Researcher: What surface does this nanobody cover on its target, a bacterial DUF4926 domain-containing protein?

Modeller: It covers several strands and neighbouring loops, where acidic side chains lie among hydrophobic ones. All structures and binding effects we discuss are computed, not measured in a laboratory.

Researcher: The target is: MKFKLYQEVVLLSDILEKNLKKGDIATVIDFHPSKHTADGYSLEVFNALGDTIAVLTLPESGIDELKESEVLSIRVLENI

The starting nanobody is: QVQLQESGGGLVQAGGSLRLSCAASRSDARILEANWYRQPPGMQRELVATIKGAGRTNYADSVKGRFTISRDRARNTVYLQMNSLKPEDTGVYYCNAKVYLSDTFDTENYWGQGTQVTVSS

Predicted starting complex, target first:
């Protein structure tokens, strides 16, 4: 598996149904190997206070590792 | 279909310590966040401690500095370390958790059956 359990990863695209955007950070909580399609990862997303606000599954191509050249910033959730 | 199992309760003298454990019944169930509640004799269940998905903790004023909630992701277990126990800590302790299930790719909240803690003077 390319990403390890409990590794932090970045979303590579918006996930509108979950109110998530490209650049949001998630934690890997499960791995789903597939022999016919790309491997999948289940992810947990937190708000700034550490509450779980989403759980979702994406293909490996939908996430990437965090890089030393990147600085985290705050995004305010838009839906009320 | 998932059961949370508390363990580690028992009889202890005042000033003593106990460590409670809460584990999911299935190996493919992951505890994401958890709460410990207690129900003293003849009273309503009250929140004691919380651990959030990212690990932040909160405590009831009555247990701050004496109790510590923690989570071991490798063992998929939540703990409540209870130090400097008092007779008023006596009660049934319940684990409540948001659990991720690998087979449904979703979460659900569960309660444990409870474990008795009795603190004698």

Numbering is sequential along each chain, without an antibody scheme. How do they meet?

Modeller: Binder CDR1 reaches target Tyr6, Ile29, Asp30 and Glu44. CDR2 meets target Phe46 and the loop from Leu49 to Asp51, while CDR3 covers target Ile29, Asp30, His32, Ser42 and Val55. Each variant mutates the incumbent, the best binder so far, and is compared with it.

Researcher: What happens with R30H, L32V and G53D?

Modeller: Predicted binding is reduced. In the incumbent, binder Arg30 forms a salt bridge with target Asp30, binder Leu32 rests against target Glu44, and binder Gly53 shares a backbone hydrogen bond with target Gly50. The variant has no reliable placement, so the cause is unresolved.

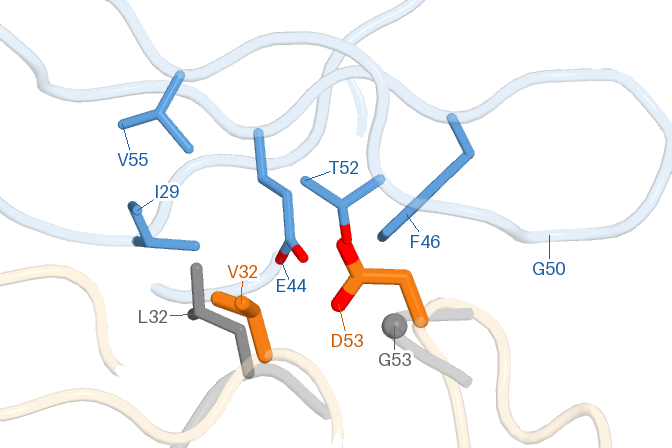
G53D and L32V overlaid on the earlier pose near target Glu44, Phe46 and Gly50, with old side chains gray, new ones orange and target residues blue. Only one of the repeated predictions is pictured each time, with dashes for its possible hydrogen bonds; a bond that most other predictions lack is treated as absent in the text.

Researcher: And L32I, G53A and K98E?

Modeller: These reduce predicted binding, again leaving the pose uncertain. Binder Lys98, in CDR3, only grazes target Thr52 beforehand. A glutamate there might be repelled by nearby target Asp51, but the other mutations could equally be responsible.

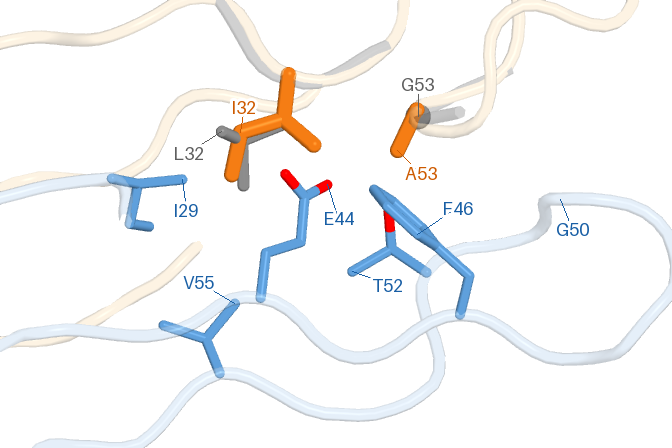
L32I and G53A overlaid on the earlier pose near target Ile29, Glu44 and Gly50.

Researcher: What about E33K, in CDR1?

Modeller: Predicted binding is improved, making this the incumbent. Binder Glu33 brushes target Thr52, whereas the lysine has no lasting partner. Binder Lys52 gains a hydrogen bond to the target's Leu49 backbone, and binder Arg30 loses one to target Tyr6. The charge reversal plausibly suits the acidic surroundings.

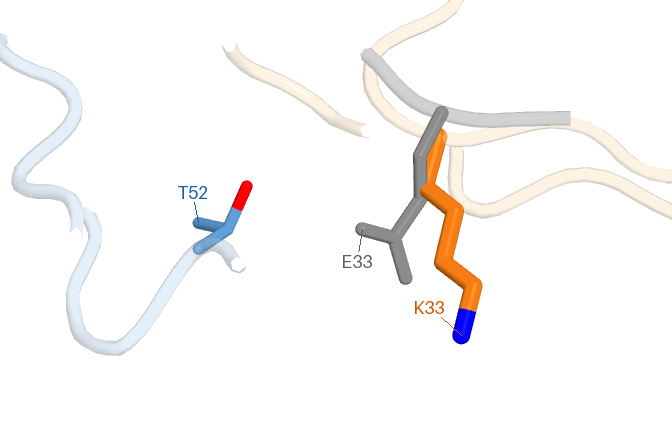
E33K beside target Thr52.

Researcher: How do S102I and F105W fare in CDR3?

Modeller: They reduce predicted binding. Binder Ser102 hydrogen-bonds to target Asp30, which isoleucine's side chain cannot do. Tryptophan keeps binder Phe105's contact with target His32, adds a hydrogen bond to it and reaches target Thr57. Those gains may not repay the lost polar contact.

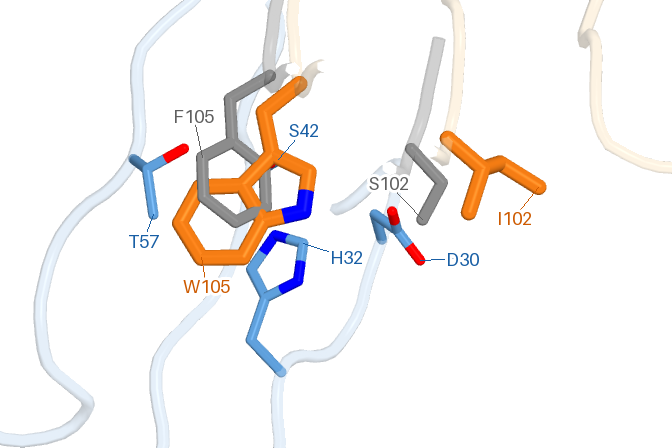
F105W and S102I with target Asp30, His32 and Thr57.

Researcher: What do L32K, R56D and Y100S do?

Modeller: Predicted binding is greatly reduced, with no dependable pose. Besides Leu32, the binder gives up Arg56, which contacts target Leu49 and the Ala48 backbone, and Tyr100, which lies against target Ile29 and Val55 and hydrogen-bonds to target Asp30 and Ser42. Any of these losses could matter.

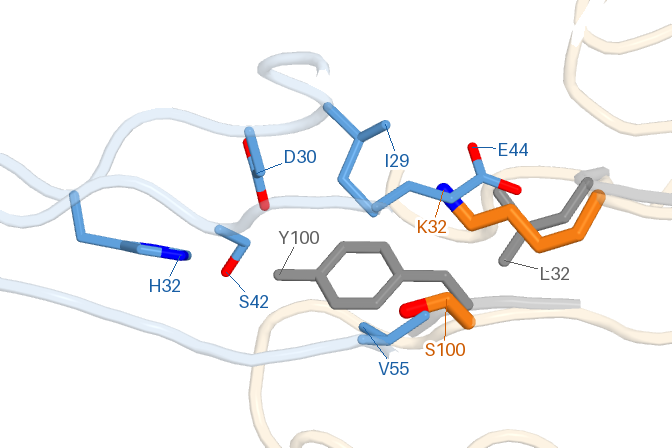
Y100S and L32K overlaid on the earlier pose near target Asp30, Ser42 and Glu44.

Researcher: And K52R, in CDR2?

Modeller: It reduces predicted binding. Like the lysine, the binder's arginine bridges to target Asp51 and bonds to the target's Leu49 backbone, and it adds packing against Leu49. The contacts do not explain the decline.

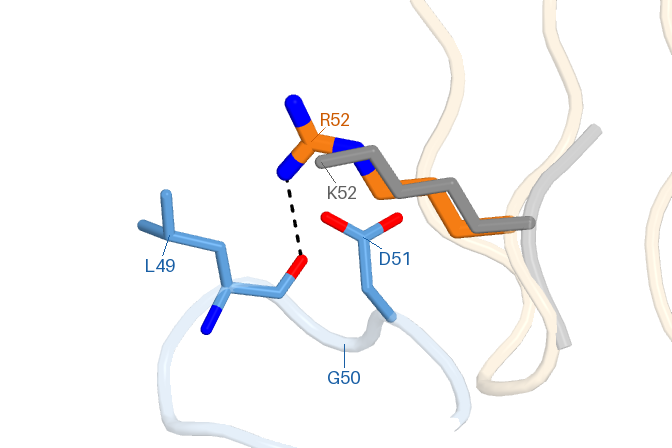
K52R with target Leu49, Gly50 and Asp51.

Researcher: What comes of A54V with T107M?

Modeller: Predicted binding is reduced. Binder Ala54 fits against target Phe46 and Gly50, with a backbone bond to the latter; valine keeps only glancing contacts, perhaps because it is too bulky. At binder position 107, methionine retains target Val55 and adds Thr52. Binder Ser102 also loses its bond to target Asp30.

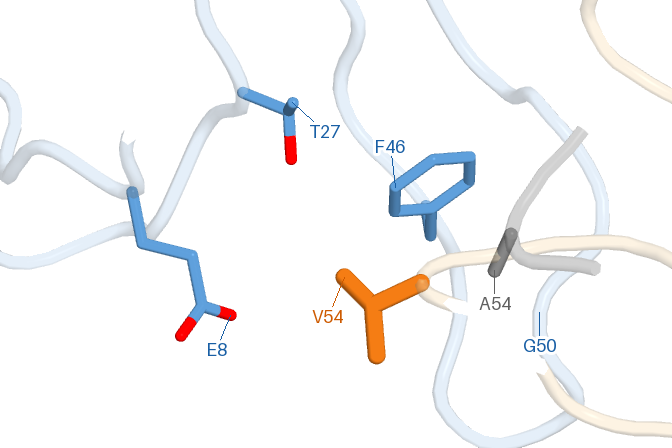
A54V near target Glu8, Thr27, Phe46 and Gly50.

Researcher: How about G53S and R56I?

Modeller: Together they reduce predicted binding. The binder's serine gains a hydrogen bond to target Glu44 and contact with Phe46. However, isoleucine loses the arginine's bond to the target's Ala48 backbone, and binder Ala54 loses its bond to target Gly50. A looser hold on this loop may outweigh the gains.

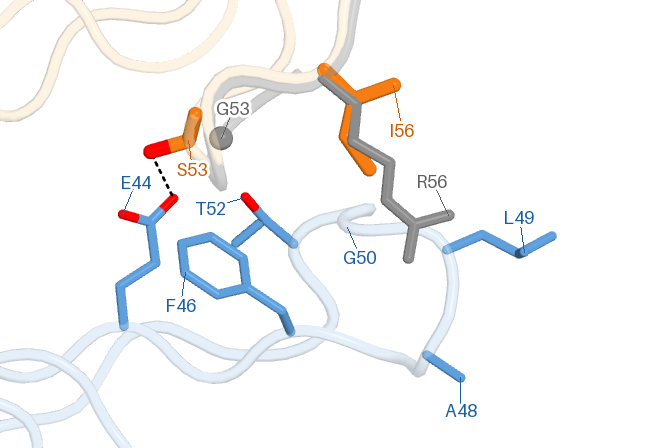
G53S and R56I with target Glu44, Phe46, Ala48 and Leu49.

Researcher: What about L32K with F105L?

Modeller: The reduction in predicted binding is large. The binder shifts: position 32 moves from target Glu44 to Thr52, and position 105 from target His32 to Thr52 and Ile53. Binder Asp103 finds new contacts, but binder Tyr100 loses its hydrogen bonds to target Asp30 and Ser42, probably a poor exchange.

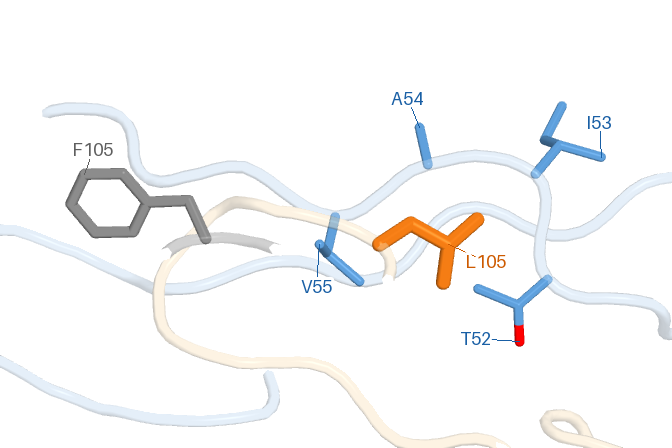
F105L near target Thr52 and Ile53, with the old binder laid onto the new pose.

Researcher: And K52V with A54S?

Modeller: Predicted binding is reduced. The binder's serine keeps the alanine's contacts, but valine loses the lysine's salt bridge to target Asp51 and bond to the Leu49 backbone. Binder Lys33 takes over the bridge, apparently without making up the difference.

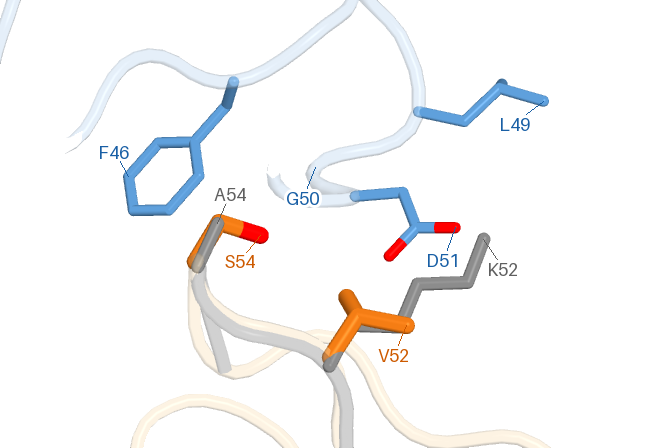
K52V and A54S with target Phe46, Leu49, Gly50 and Asp51.

Researcher: What does Y100L do alone?

Modeller: It greatly reduces predicted binding. Leucine retains only target Val55, losing Ile29, Asp30 and Ser42. Binder Leu32, Ser102 and Phe105 lose contacts too, suggesting that the tyrosine's ring and hydroxyl seat the surrounding interface.

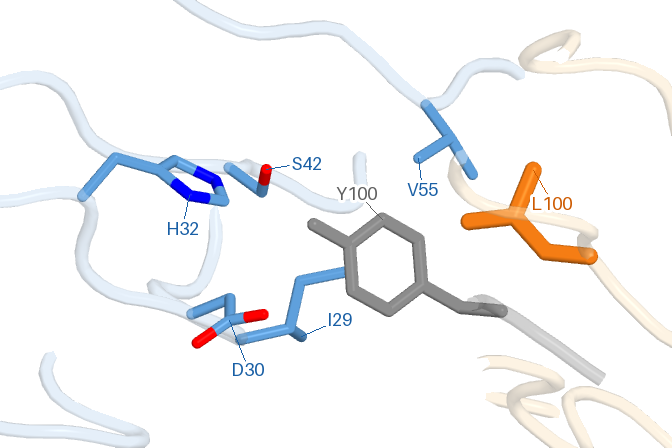
Y100L with target Ile29, Asp30, Ser42 and Val55.

Researcher: And L32W alone?

Modeller: Predicted binding is sharply reduced, and the binder cannot be placed with confidence. The leucine's space beside target Glu44 may be too tight for tryptophan.

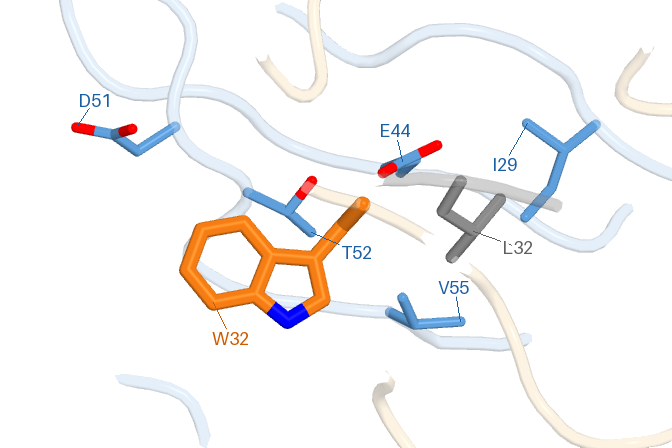
L32W near target Ile29, Glu44 and Val55.

Researcher: How do K98L and F105L fare?

Modeller: They improve predicted binding and join the incumbent. Binder Leu98 settles against target Thr52, which lysine only skims, while binder Leu105 touches target His32 more lightly than phenylalanine does. Binder Arg30 and Leu32 gain contacts with target Tyr6 and Ile29 respectively, though binder Ala54 lets go of target Gly50. Better nonpolar packing may explain the gain, but neither mutation is isolated.

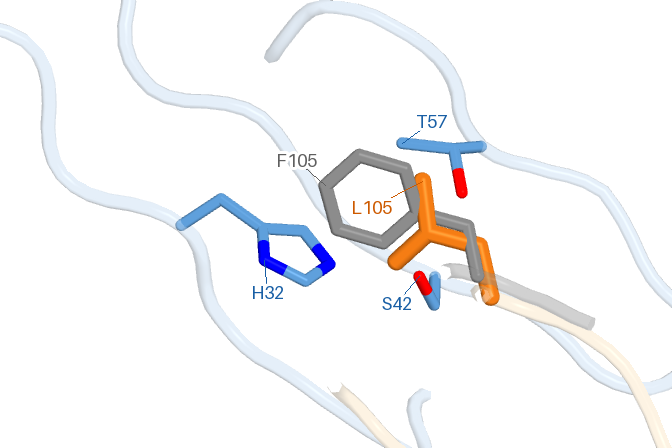
F105L with target His32, Ser42 and Thr57.

Researcher: What about K52W and R56S?

Modeller: Predicted binding is reduced. Tryptophan lies against target Asp51 without the lysine's charge, and the binder's hydrogen bonds to the target's Ala48 and Leu49 backbone disappear. Binder Lys33 bridges to Asp51 instead, but the recent CDR1 gains vanish. This loop seems to favor the original long, basic side chains.

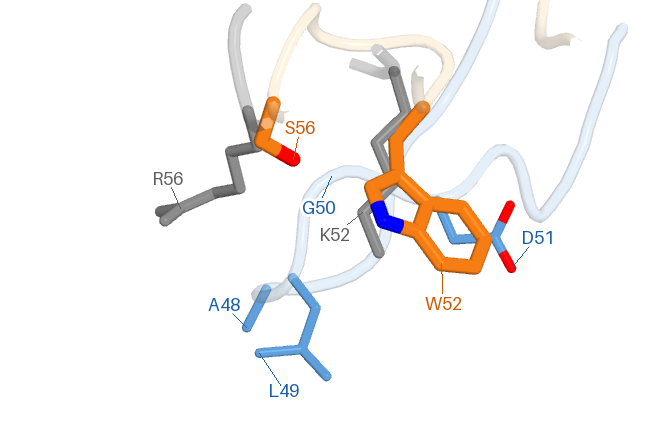
K52W and R56S with target Ala48, Leu49 and Asp51.

Researcher: And A29S, S102R and T104L?

Modeller: With these, predicted binding is improved, and all three carry forward. Binder Arg102 replaces serine's hydrogen bond to target Asp30 with a salt bridge and packing, and binder Arg30 gains contact with target Leu5. Binder positions 29 and 104 have no persistent contacts before or after, so the new charge pair is the likeliest contributor, though it is not isolated.

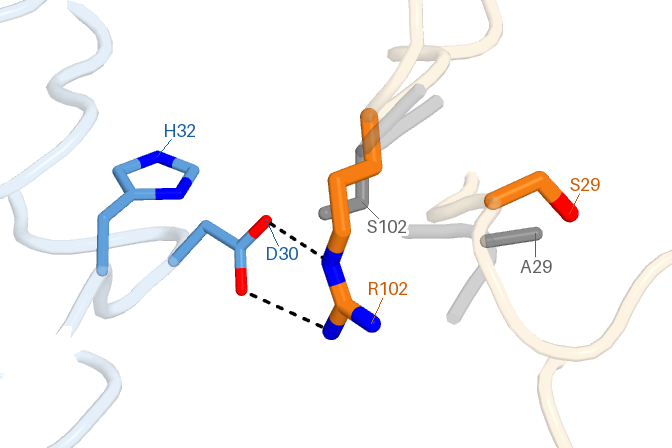
S102R and A29S with target Asp30 and His32.

Researcher: What happens with Y100R?

Modeller: Predicted binding is greatly reduced, and no trustworthy pose emerges. Arginine could in principle pair with target Asp30, but it probably cannot reproduce the tyrosine ring's fit against target Ile29 and Val55.

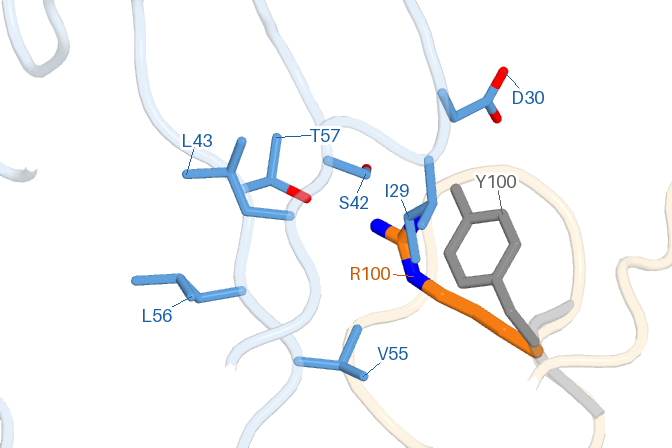
Y100R overlaid on the earlier pose near target Ile29, Asp30, Ser42 and Val55.

Researcher: How about Y100S with L105G?

Modeller: This pair reduces predicted binding substantially. The binder's serine keeps just a faint contact with target Val55, and glycine drops leucine's light contacts around target His32. Serine has a hydroxyl, but is presumably too short to reach the tyrosine's partners.

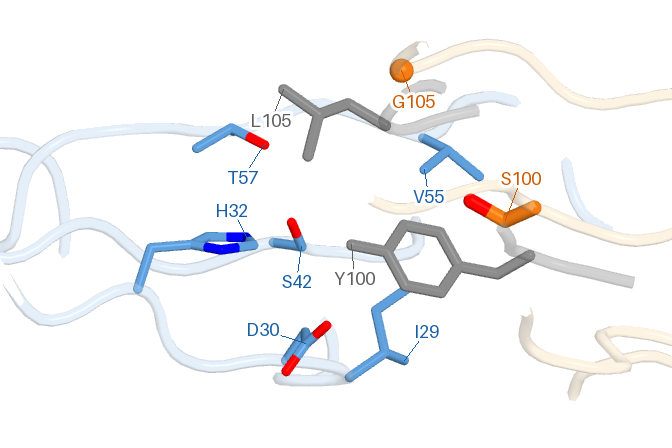
Y100S and L105G with target Asp30, His32, Ser42 and Val55.

Researcher: And G53S, Y100F and R102V?

Modeller: Predicted binding is reduced by a wide margin. Phenylalanine preserves the tyrosine's packing but not its hydrogen bonds, and valine gives up the salt bridge to target Asp30. Binder Ser53 bonds to target Glu44 in place of glycine's backbone link to target Gly50. Stripping polar partners from Asp30 is a plausible cause, though the mutations cannot be separated.

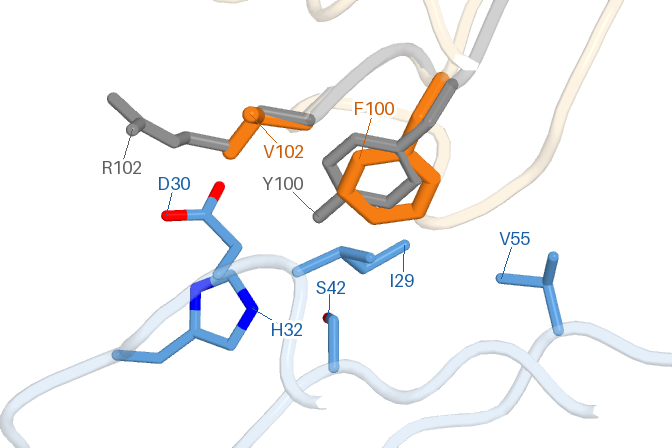
Y100F and R102V with target Ile29, Asp30, His32 and Ser42.

Researcher: What do R30I and Y100N do?

Modeller: They greatly reduce predicted binding. Isoleucine touches target Asp30 but loses the arginine's salt bridge and its contacts with target Leu5, Tyr6 and Ile29. Asparagine only brushes target Ile29 and Val55. Both mutations probably weaken the same patch.

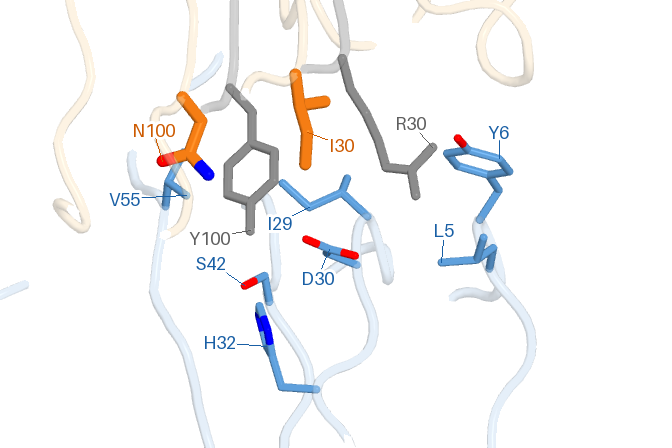
Y100N and R30I with target Tyr6, Ile29, Asp30 and Val55.

Researcher: Which design is best overall?

Modeller: The one carrying A29S, E33K, K98L, S102R, T104L and F105L. Its predicted binding is greatly improved over the start, and its interface is confidently modelled.

Its sequence is: QVQLQESGGGLVQAGGSLRLSCAASRSDSRILKANWYRQPPGMQRELVATIKGAGRTNYADSVKGRFTISRDRARNTVYLQMNSLKPEDTGVYYCNALVYLRDLLDTENYWGQGTQVTVSS

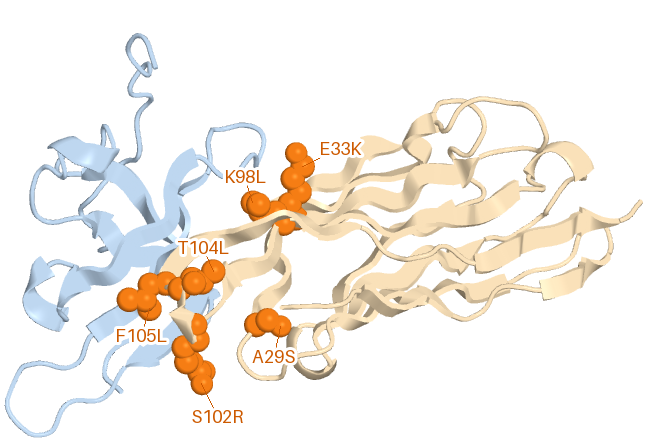
The final complex, with the target pale blue, the binder pale orange and side chains that differ from the start as orange spheres.

Researcher: What does this target want from a binder?

Modeller: The predictions favor surrounding target Asp30 with polar partners: arginines at binder positions 30 and 102, and tyrosine at 100, whose ring covers target Ile29 and Val55 while its hydroxyl also reaches Ser42. Every variant replacing that tyrosine fares far worse.

Along the target loop from Ala48 to Thr52, they favor binder Lys52 and Arg56 for backbone hydrogen bonds and, through the lysine, a salt bridge to Asp51. Small binder residues at 53 and 54 seem to suit target Phe46 and Gly50. Leucine fits at binder position 32, against target Ile29 and Glu44, and at 98, against target Thr52, while lysine is preferred to glutamate at binder position 33. Many of these preferences rest on combined mutations.

The predictions argue against bulk or charge at binder position 32, against enlarging Gly53 or Ala54, and against hydrophobic replacements for the polar partners of target Asp30 and Asp51. Extra contacts alone are no guarantee, since even K52R reduces predicted binding.